Sequence changes in a minibinder designed against a diguanylate cyclase

The target is a diguanylate cyclase from the PVC group.

Target sequence: MSDIPTSLPLWLALLSLSEQATRDWLTGLHNRRYFEETLADHIAAANRYDRKLSLVLFDIDHFKQINDRNGHEAGDSALKHFGKILQATTRAADIVCRYGGDEFAVILPETGRENAERFAQRVIAKQKYPTVTTGIAALPSANLVAAADADLMLRKRESRRSPSQ

Starting binder sequence: PSLIEQLKEAVKILEAIRNALKKKFPAVAEYRHKFGGSEEIDKQYYGILPALPRLKILIEILKEYIKNN

The predicted pose of the binder on its target:
Amino acid sequence: MSDIPTSLPLWLALLSLSEQATRDWLTGLHNRRYFEETLADHIAAANRYDRKLSLVLFDIDHFKQINDRNGHEAGDSALKHFGKILQATTRAADIVCRYGGDEFAVILPETGRENAERFAQRVIAKQKYPTVTTGIAALPSANLVAAADADLMLRKRESRRSPSQ
Amino acid sequence: PSLIEQLKEAVKILEAIRNALKKKFPAVAEYRHKFGGSEEIDKQYYGILPALPRLKILIEILKEYIKNN
Repeated sequence: MSDIPTSLPLWLALLSLSEQATRDWLTGLHNRRYFEETLADHIAAANRYDRKLSLVLFDIDHFKQINDRNGHEAGDSALKHFGKILQATTRAADIVCRYGGDEFAVILPETGRENAERFAQRVIAKQKYPTVTTGIAALPSANLVAAADADLMLRKRESRRSPSQ
Repeated sequence: PSLIEQLKEAVKILEAIRNALKKKFPAVAEYRHKFGGSEEIDKQYYGILPALPRLKILIEILKEYIKNN
């Protein structure tokens, strides 16, 4: 007949669970699961209303070397620092996520490729050390993440043509 | 009431909330289409935009737990 009410302690536990399930504990940014879910909604809405949407991937250069030379605390500090740079450079409507170990993703609503490139350059200018490599893609695209990842890999290959020694 | 019964009730409530919010504001393009855009409007939406994917993820986790228990 009537539903069994959910207790207040259980509601508080569910709120805590949602935070743990959607956030990166180290950086405080949203995690990959949150990114994938919100990106799908943003793509659908942008296509429906013919609005611009861009994705920028970031990868911290030489992150393994930072850990190897200076320990995991130095790597963790680099991750936290870059997370703060991303948050300081994005607007309220932008979505900032830690996508992987040393990979970050930013969803830029209402933003075409050219403006996404300007955003990426602002981040690069603020993030002096360690440097980052970017991969950028904008709608229309059959697979926005794959396109941004391909651009990231292309730019990594180009940077490896610099003196490796 | 059992934990599973309480979780089923919680899922019903969470789904209703998410469905209401998703119909109105599923993503930035939707609210920009309906209301235009400004820094003030973006700031008002700041708490709502993160909640939609968090609700969906929480609901998915709870449904999986209910199914397996």

All structures and mutation effects described here come from computational prediction, not from measurement.

Step 1. Y46F removes the hydroxyl from a tyrosine in binder helix 2 that rests against target A92. The variant outperforms the starting design in silico and becomes the current lead. F46 lies against target A93, P109 and E110, while binder Q6 loses a hydrogen bond to the backbone of target S7. In this background, the ring may settle more readily on that largely nonpolar patch without its hydroxyl.

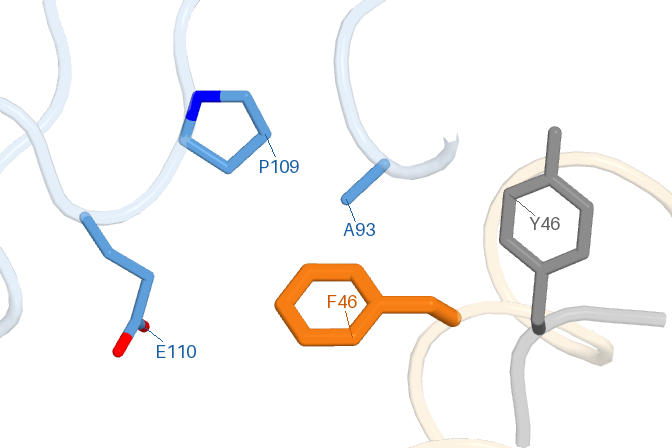
Y46F beside target A93, P109 and E110 (blue), with the old side chain (gray) overlaid on the pose of the new one (orange). Each close-up shows one of several predicted models, with close polar atoms joined by dashes; only those that persist from model to model count as bonds in the text.

Step 2. A29S adds a hydroxyl to a helix 1 alanine that contacts target Y49. The variant scores far below the current lead and is dropped. S29 has no stable partner, and binder F25 and F46 lose their contacts with target A45 and P109, respectively. Serine appears to give up the alanine's packing without replacing it, and new hydrogen bonds elsewhere do not compensate.

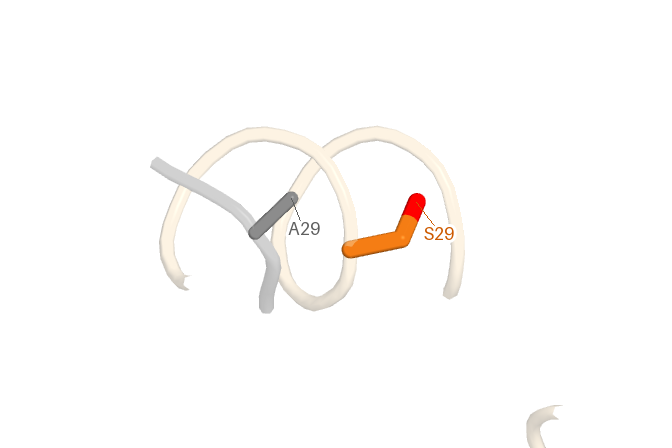
A29S, with the old binder overlaid on the new pose and no target residue near enough to be drawn.

Step 3. R32H+E60Q replaces a charged residue in each helix. Binder R32 forms a salt bridge with target E110 near the like-charged R51, and binder E60 forms one with target R33 near the like-charged E37. Predicted binding is weaker, so neither mutation is kept. H32 still touches target E110, and Q60 hydrogen-bonds to target R33. The salt bridges may be worth more than the relief of repulsion, although the two effects are not separated.

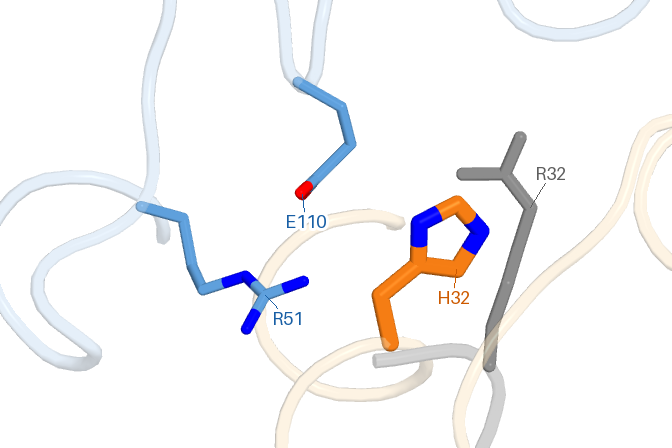
R32H with target R51 and E110, the old binder overlaid on the new pose.

Step 4. L52G removes a helix 2 side chain that only grazes target D41. The variant underperforms the current lead by a wide margin in silico and is discarded. G52 makes no lasting contact, and binder F25 and F46 again part from target A45 and P109. So marginal a direct contact hardly explains the result; glycine may instead weaken the helix or the binder's internal packing.

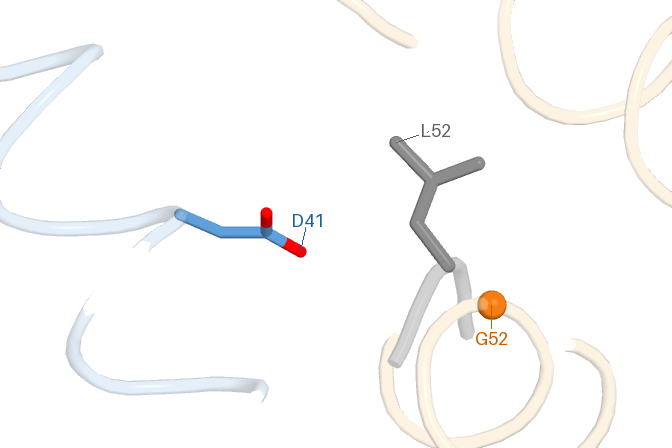
L52G beside target D41.

Step 5. L49Y+R54L alters two helix 2 residues. L49 sits against target D41 and H42, while R54 hydrogen-bonds to target T22 near the positive charge of target R23. The pair is predicted to bind much more weakly, and the current lead stands. Binder Y49 keeps the leucine's partners, L54 contacts target S18, and F46 leaves target P109. Loss of the arginine's hydrogen bond is a plausible cost, but the bulkier tyrosine may also contribute.

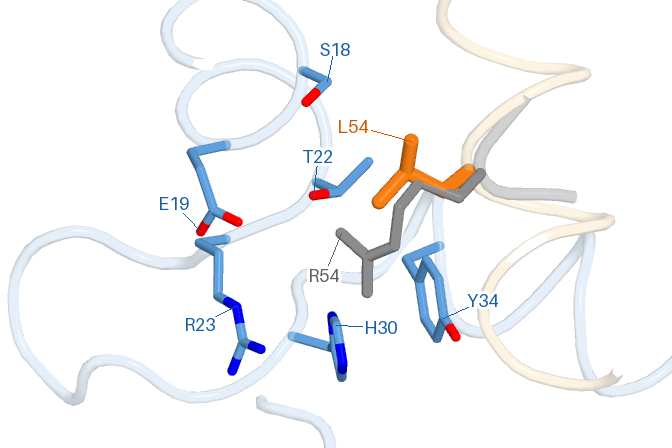
R54L among target S18, E19, T22, R23, H30 and Y34.

Step 6. Y45W+R54L again replaces the arginine bonded to target T22, and also enlarges a helix 2 residue that lightly brushes target A45. This combination scores far below the current lead and is set aside. W45 finds no steady partner, L54 only skims target S18 and Y34, and F46 loses target P109. The shared mutation suggests that leucine suits this polar patch poorly, though R54L is not tested alone.

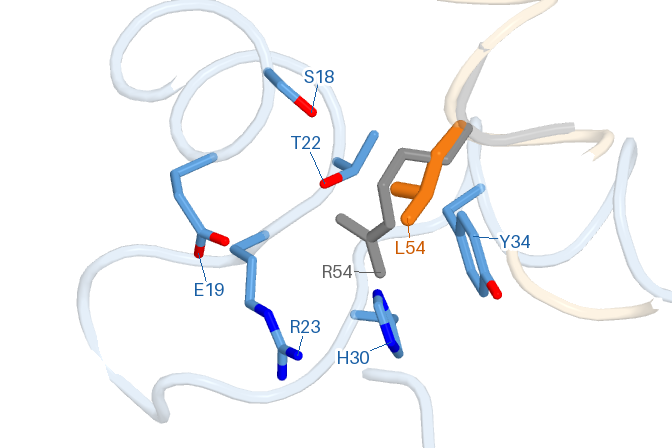
R54L with target S18, E19, T22, R23, H30 and Y34.

Step 7. N19D+K56R changes a helix 1 asparagine with no stable target contact and a helix 2 lysine that forms a salt bridge with target E37. The variant is predicted to bind more tightly, and both mutations enter the current lead. R56 pairs with both target E37 and D41, binder L49 gains contact with target A45, and D19 still has no partner. The broad guanidinium group probably helps by spanning acids one helical turn apart, although an indirect effect of N19D is possible.

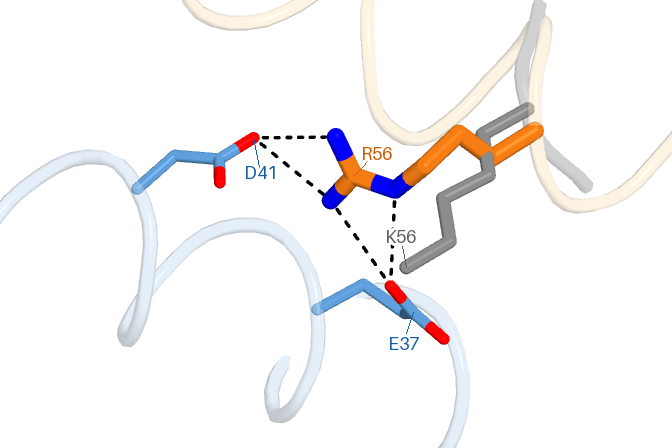
K56R with target E37 and D41.

Step 8. A10S+F46R places polar side chains at two nonpolar contacts: A10 in helix 1 meets target W11, and F46 meets target A93, P109 and E110. In silico the variant falls far below the current lead, which is retained. S10 stays against target W11, but R46 makes only glancing contact with target A92, and binder L49 loses target D41 and A45. Lost aromatic packing is the more visible explanation, though the serine may carry its own cost.

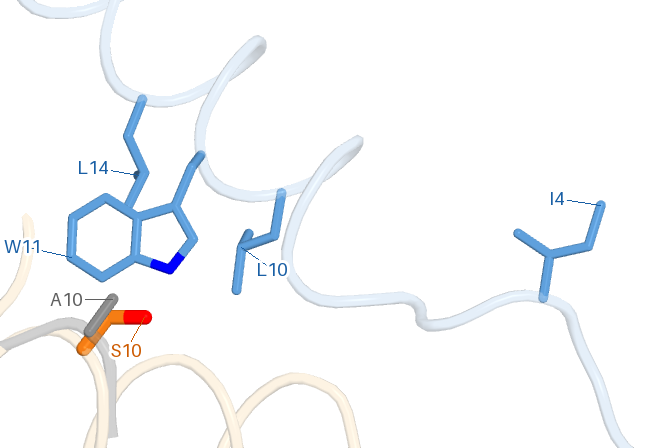
A10S among target I4, L10, W11 and L14.

Step 9. E9L+F25S modifies helix 1, where E9 touches target I4 near the like-charged D3 and F25 rests on target A45. Much weaker binding is predicted, and the pair is not carried forward. Neither new residue holds a target contact, and binder H33, F46 and L49 also lose interactions. Any relief of repulsion at position 9 seems to be outweighed by lost packing at one or both sites.

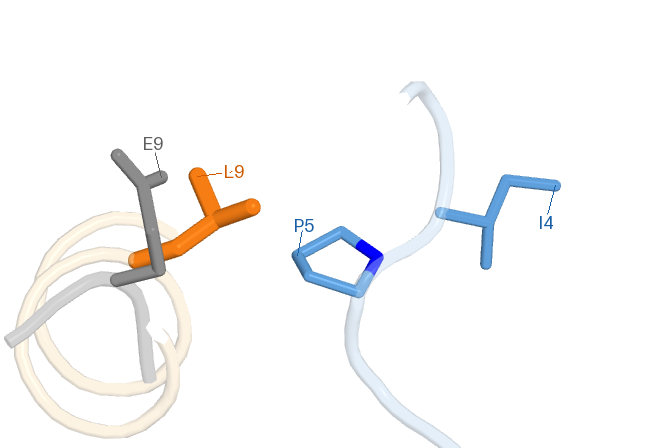
E9L near target I4 and P5.

Step 10. L49D puts a carboxylate in place of the helix 2 leucine that covers target D41, H42 and A45. This single mutation strongly underperforms the current lead in silico and is rejected. D49 has no persistent partner; binder I48 takes over the contacts with target D41 and H42, while binder F25, H33 and L58 lose interactions. Aspartate offers little nonpolar surface and is probably repelled by target D41.

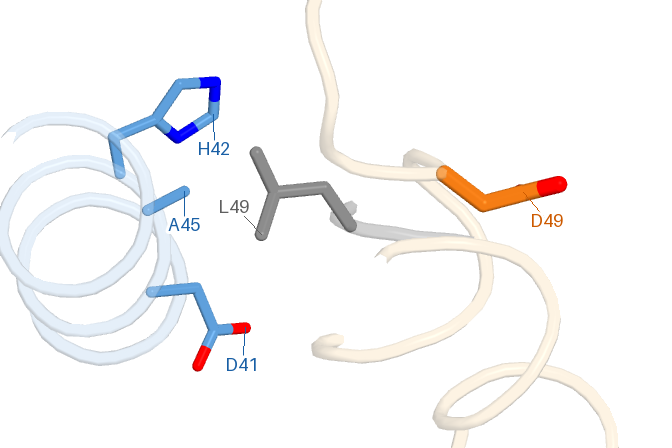
L49D with target D41, H42 and A45.

Step 11. R32D+L52H reverses the charge of the arginine paired with target E110 and replaces the leucine at the edge of target D41. The result scores far below the current lead, so both mutations are dropped. The binder shifts on the target, D32 and H52 make only faint contact with those same partners, and binder E30 and H33 lose their interactions with target Y49. An acid facing target E110 is probably unfavorable, and histidine may not reproduce the leucine's structural role.

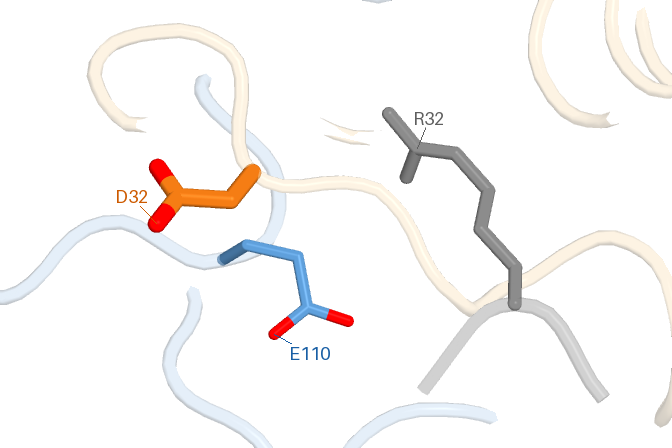
R32D near target E110, with the old binder overlaid on the new pose.

Step 12. P53Y+R54L changes adjacent helix 2 residues. P53 nestles among target Y34, E37 and T38, while R54 forms a salt bridge with target E19 and a hydrogen bond with target T22. The variant is predicted to bind far more weakly and is not kept. It cannot be placed reliably on the target, so no new contacts can be assigned. Tyrosine may be too large for the proline's site, and leucine cannot make the arginine's polar interactions.

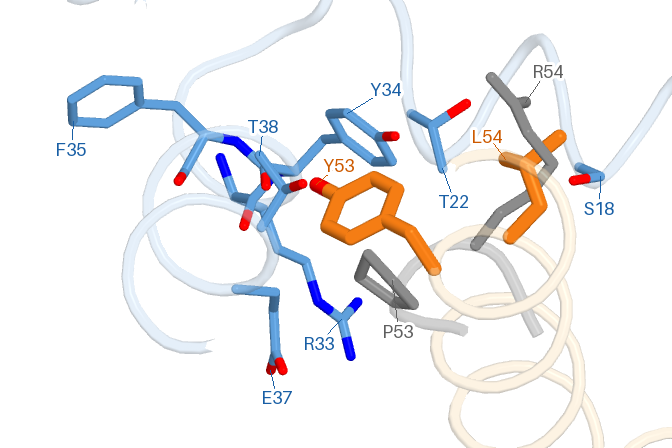
P53Y+R54L overlaid on the earlier design's pose, with target S18, T22, R33, Y34, F35, E37 and T38.

Step 13. A29D+P50K introduces a charge into each helix. A29 contacts target Y49, and P50 hydrogen-bonds through its backbone to target Y34. The variant scores above the current lead and replaces it. D29 keeps the contact with target Y49 and adds salt bridges to target R48 and R51. K50 retains the backbone bond, hydrogen-bonds to the backbone of target A92 and lies along target I95. Binder Y45 and R54 gain hydrogen bonds to target R51 and S18, respectively, while binder E30, H33 and F46 give up some contacts. Charge pairing at position 29 and longer reach at position 50 could both contribute, but neither is isolated.

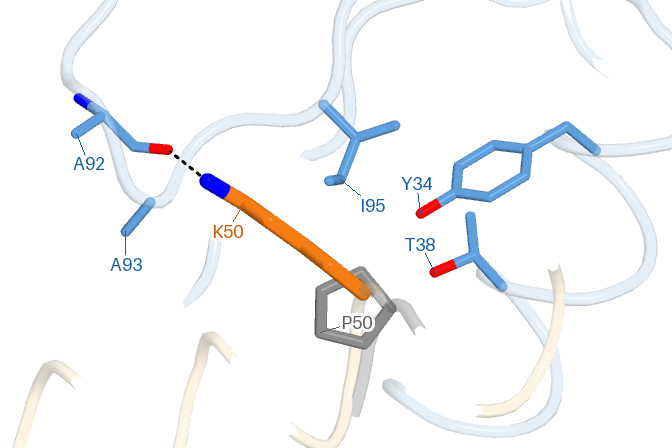
P50K among target Y34, T38, A92, A93 and I95.

Step 14. F46Y restores the original tyrosine where phenylalanine now contacts target A93 and P109. Predicted binding is essentially unchanged, and the current lead keeps F46. Y46 holds the same partners, although binder E9 and Y45 lose some packing. The advantage of phenylalanine in step 1 therefore seems to depend on the surrounding sequence, since either ring can occupy the patch here.

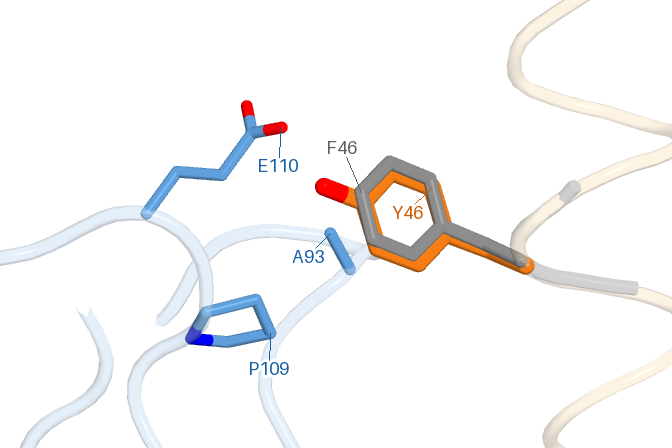
F46Y with target A93, P109 and E110.

Step 15. I57L+L62W alters the later turns of helix 2, where I57 fits among target T22, R33, Y34 and E37, and L62 meets target L14. The variant underperforms markedly in silico, leaving the current lead in place. Its modelled position is too uncertain for contacts to explain the result. The different branching of leucine, the bulk of tryptophan, or both may spoil a close fit.

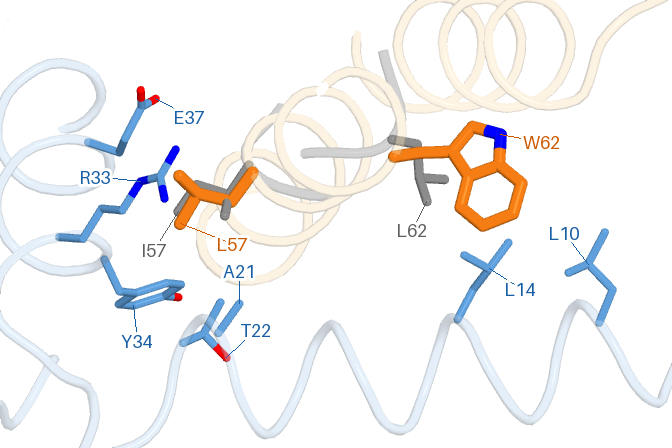
I57L+L62W with target L10, L14, A21, T22, R33, Y34 and E37.

Step 16. D29F+K50R replaces the aspartate paired with target R48 and R51 and the lysine that contacts target Y34, A92 and I95. Binding is predicted to be much weaker than for the current lead, and neither mutation is adopted. No dependable bound arrangement emerges. Phenylalanine cannot form the aspartate's salt bridges, and arginine may fit the lysine's site poorly despite sharing its charge, so either could be responsible.

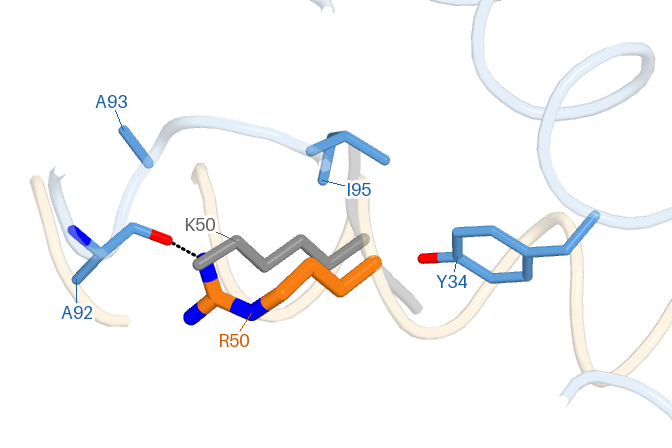
K50R with target Y34, A92, A93 and I95.

The best design overall comes from step 13 and carries N19D+A29D+Y46F+P50K+K56R. It scores far above the starting design, and its interface is predicted with confidence.

Final binder sequence: PSLIEQLKEAVKILEAIRDALKKKFPAVDEYRHKFGGSEEIDKQYFGILKALPRLRILIEILKEYIKNN

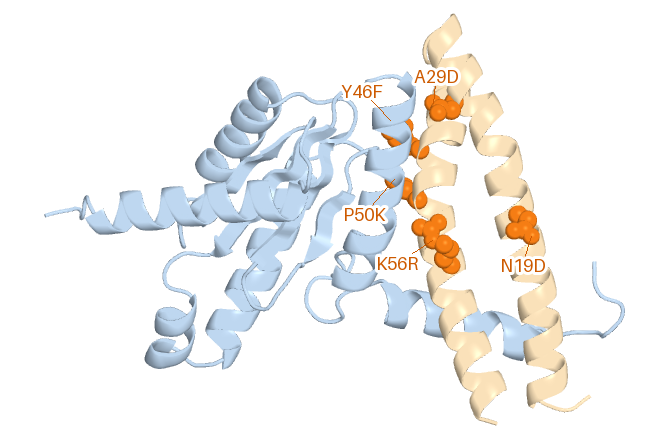
The final complex, with the target in pale blue, the binder in pale orange and the side chains that differ from the start as orange spheres.

The predictions favor a binder that matches the target's charged patches locally. In helix 1, this means an aspartate at position 29 for target R48 and R51, and an arginine at 32 for target E110. In helix 2, it means arginines at 54 for target E19 and T22 and at 56 for target E37 and D41, a glutamate at 60 for target R33, and a lysine at 50 reaching the backbone of target A92. These preferences rest largely on modelled contacts and paired mutations.

The favored designs also keep closely fitted nonpolar side chains: an aromatic ring at binder position 46 against target A93 and P109, leucine at 49 over target D41 and H42, and P53 and I57 against target Y34 and E37. Binder F25 covers target A45, binder A10, I13 and L14 gather around target W11, and binder L58 and L62 meet target L17 and L14. The clearest things to avoid, each predicted to be very costly alone, are serine at binder position 29, aspartate at 49 and glycine at 52, even though L52 scarcely reaches the target. Combinations that remove the binder's salt bridges, strip the rings from positions 25 or 46, or put large aromatics at 53 or 62 are also disfavored.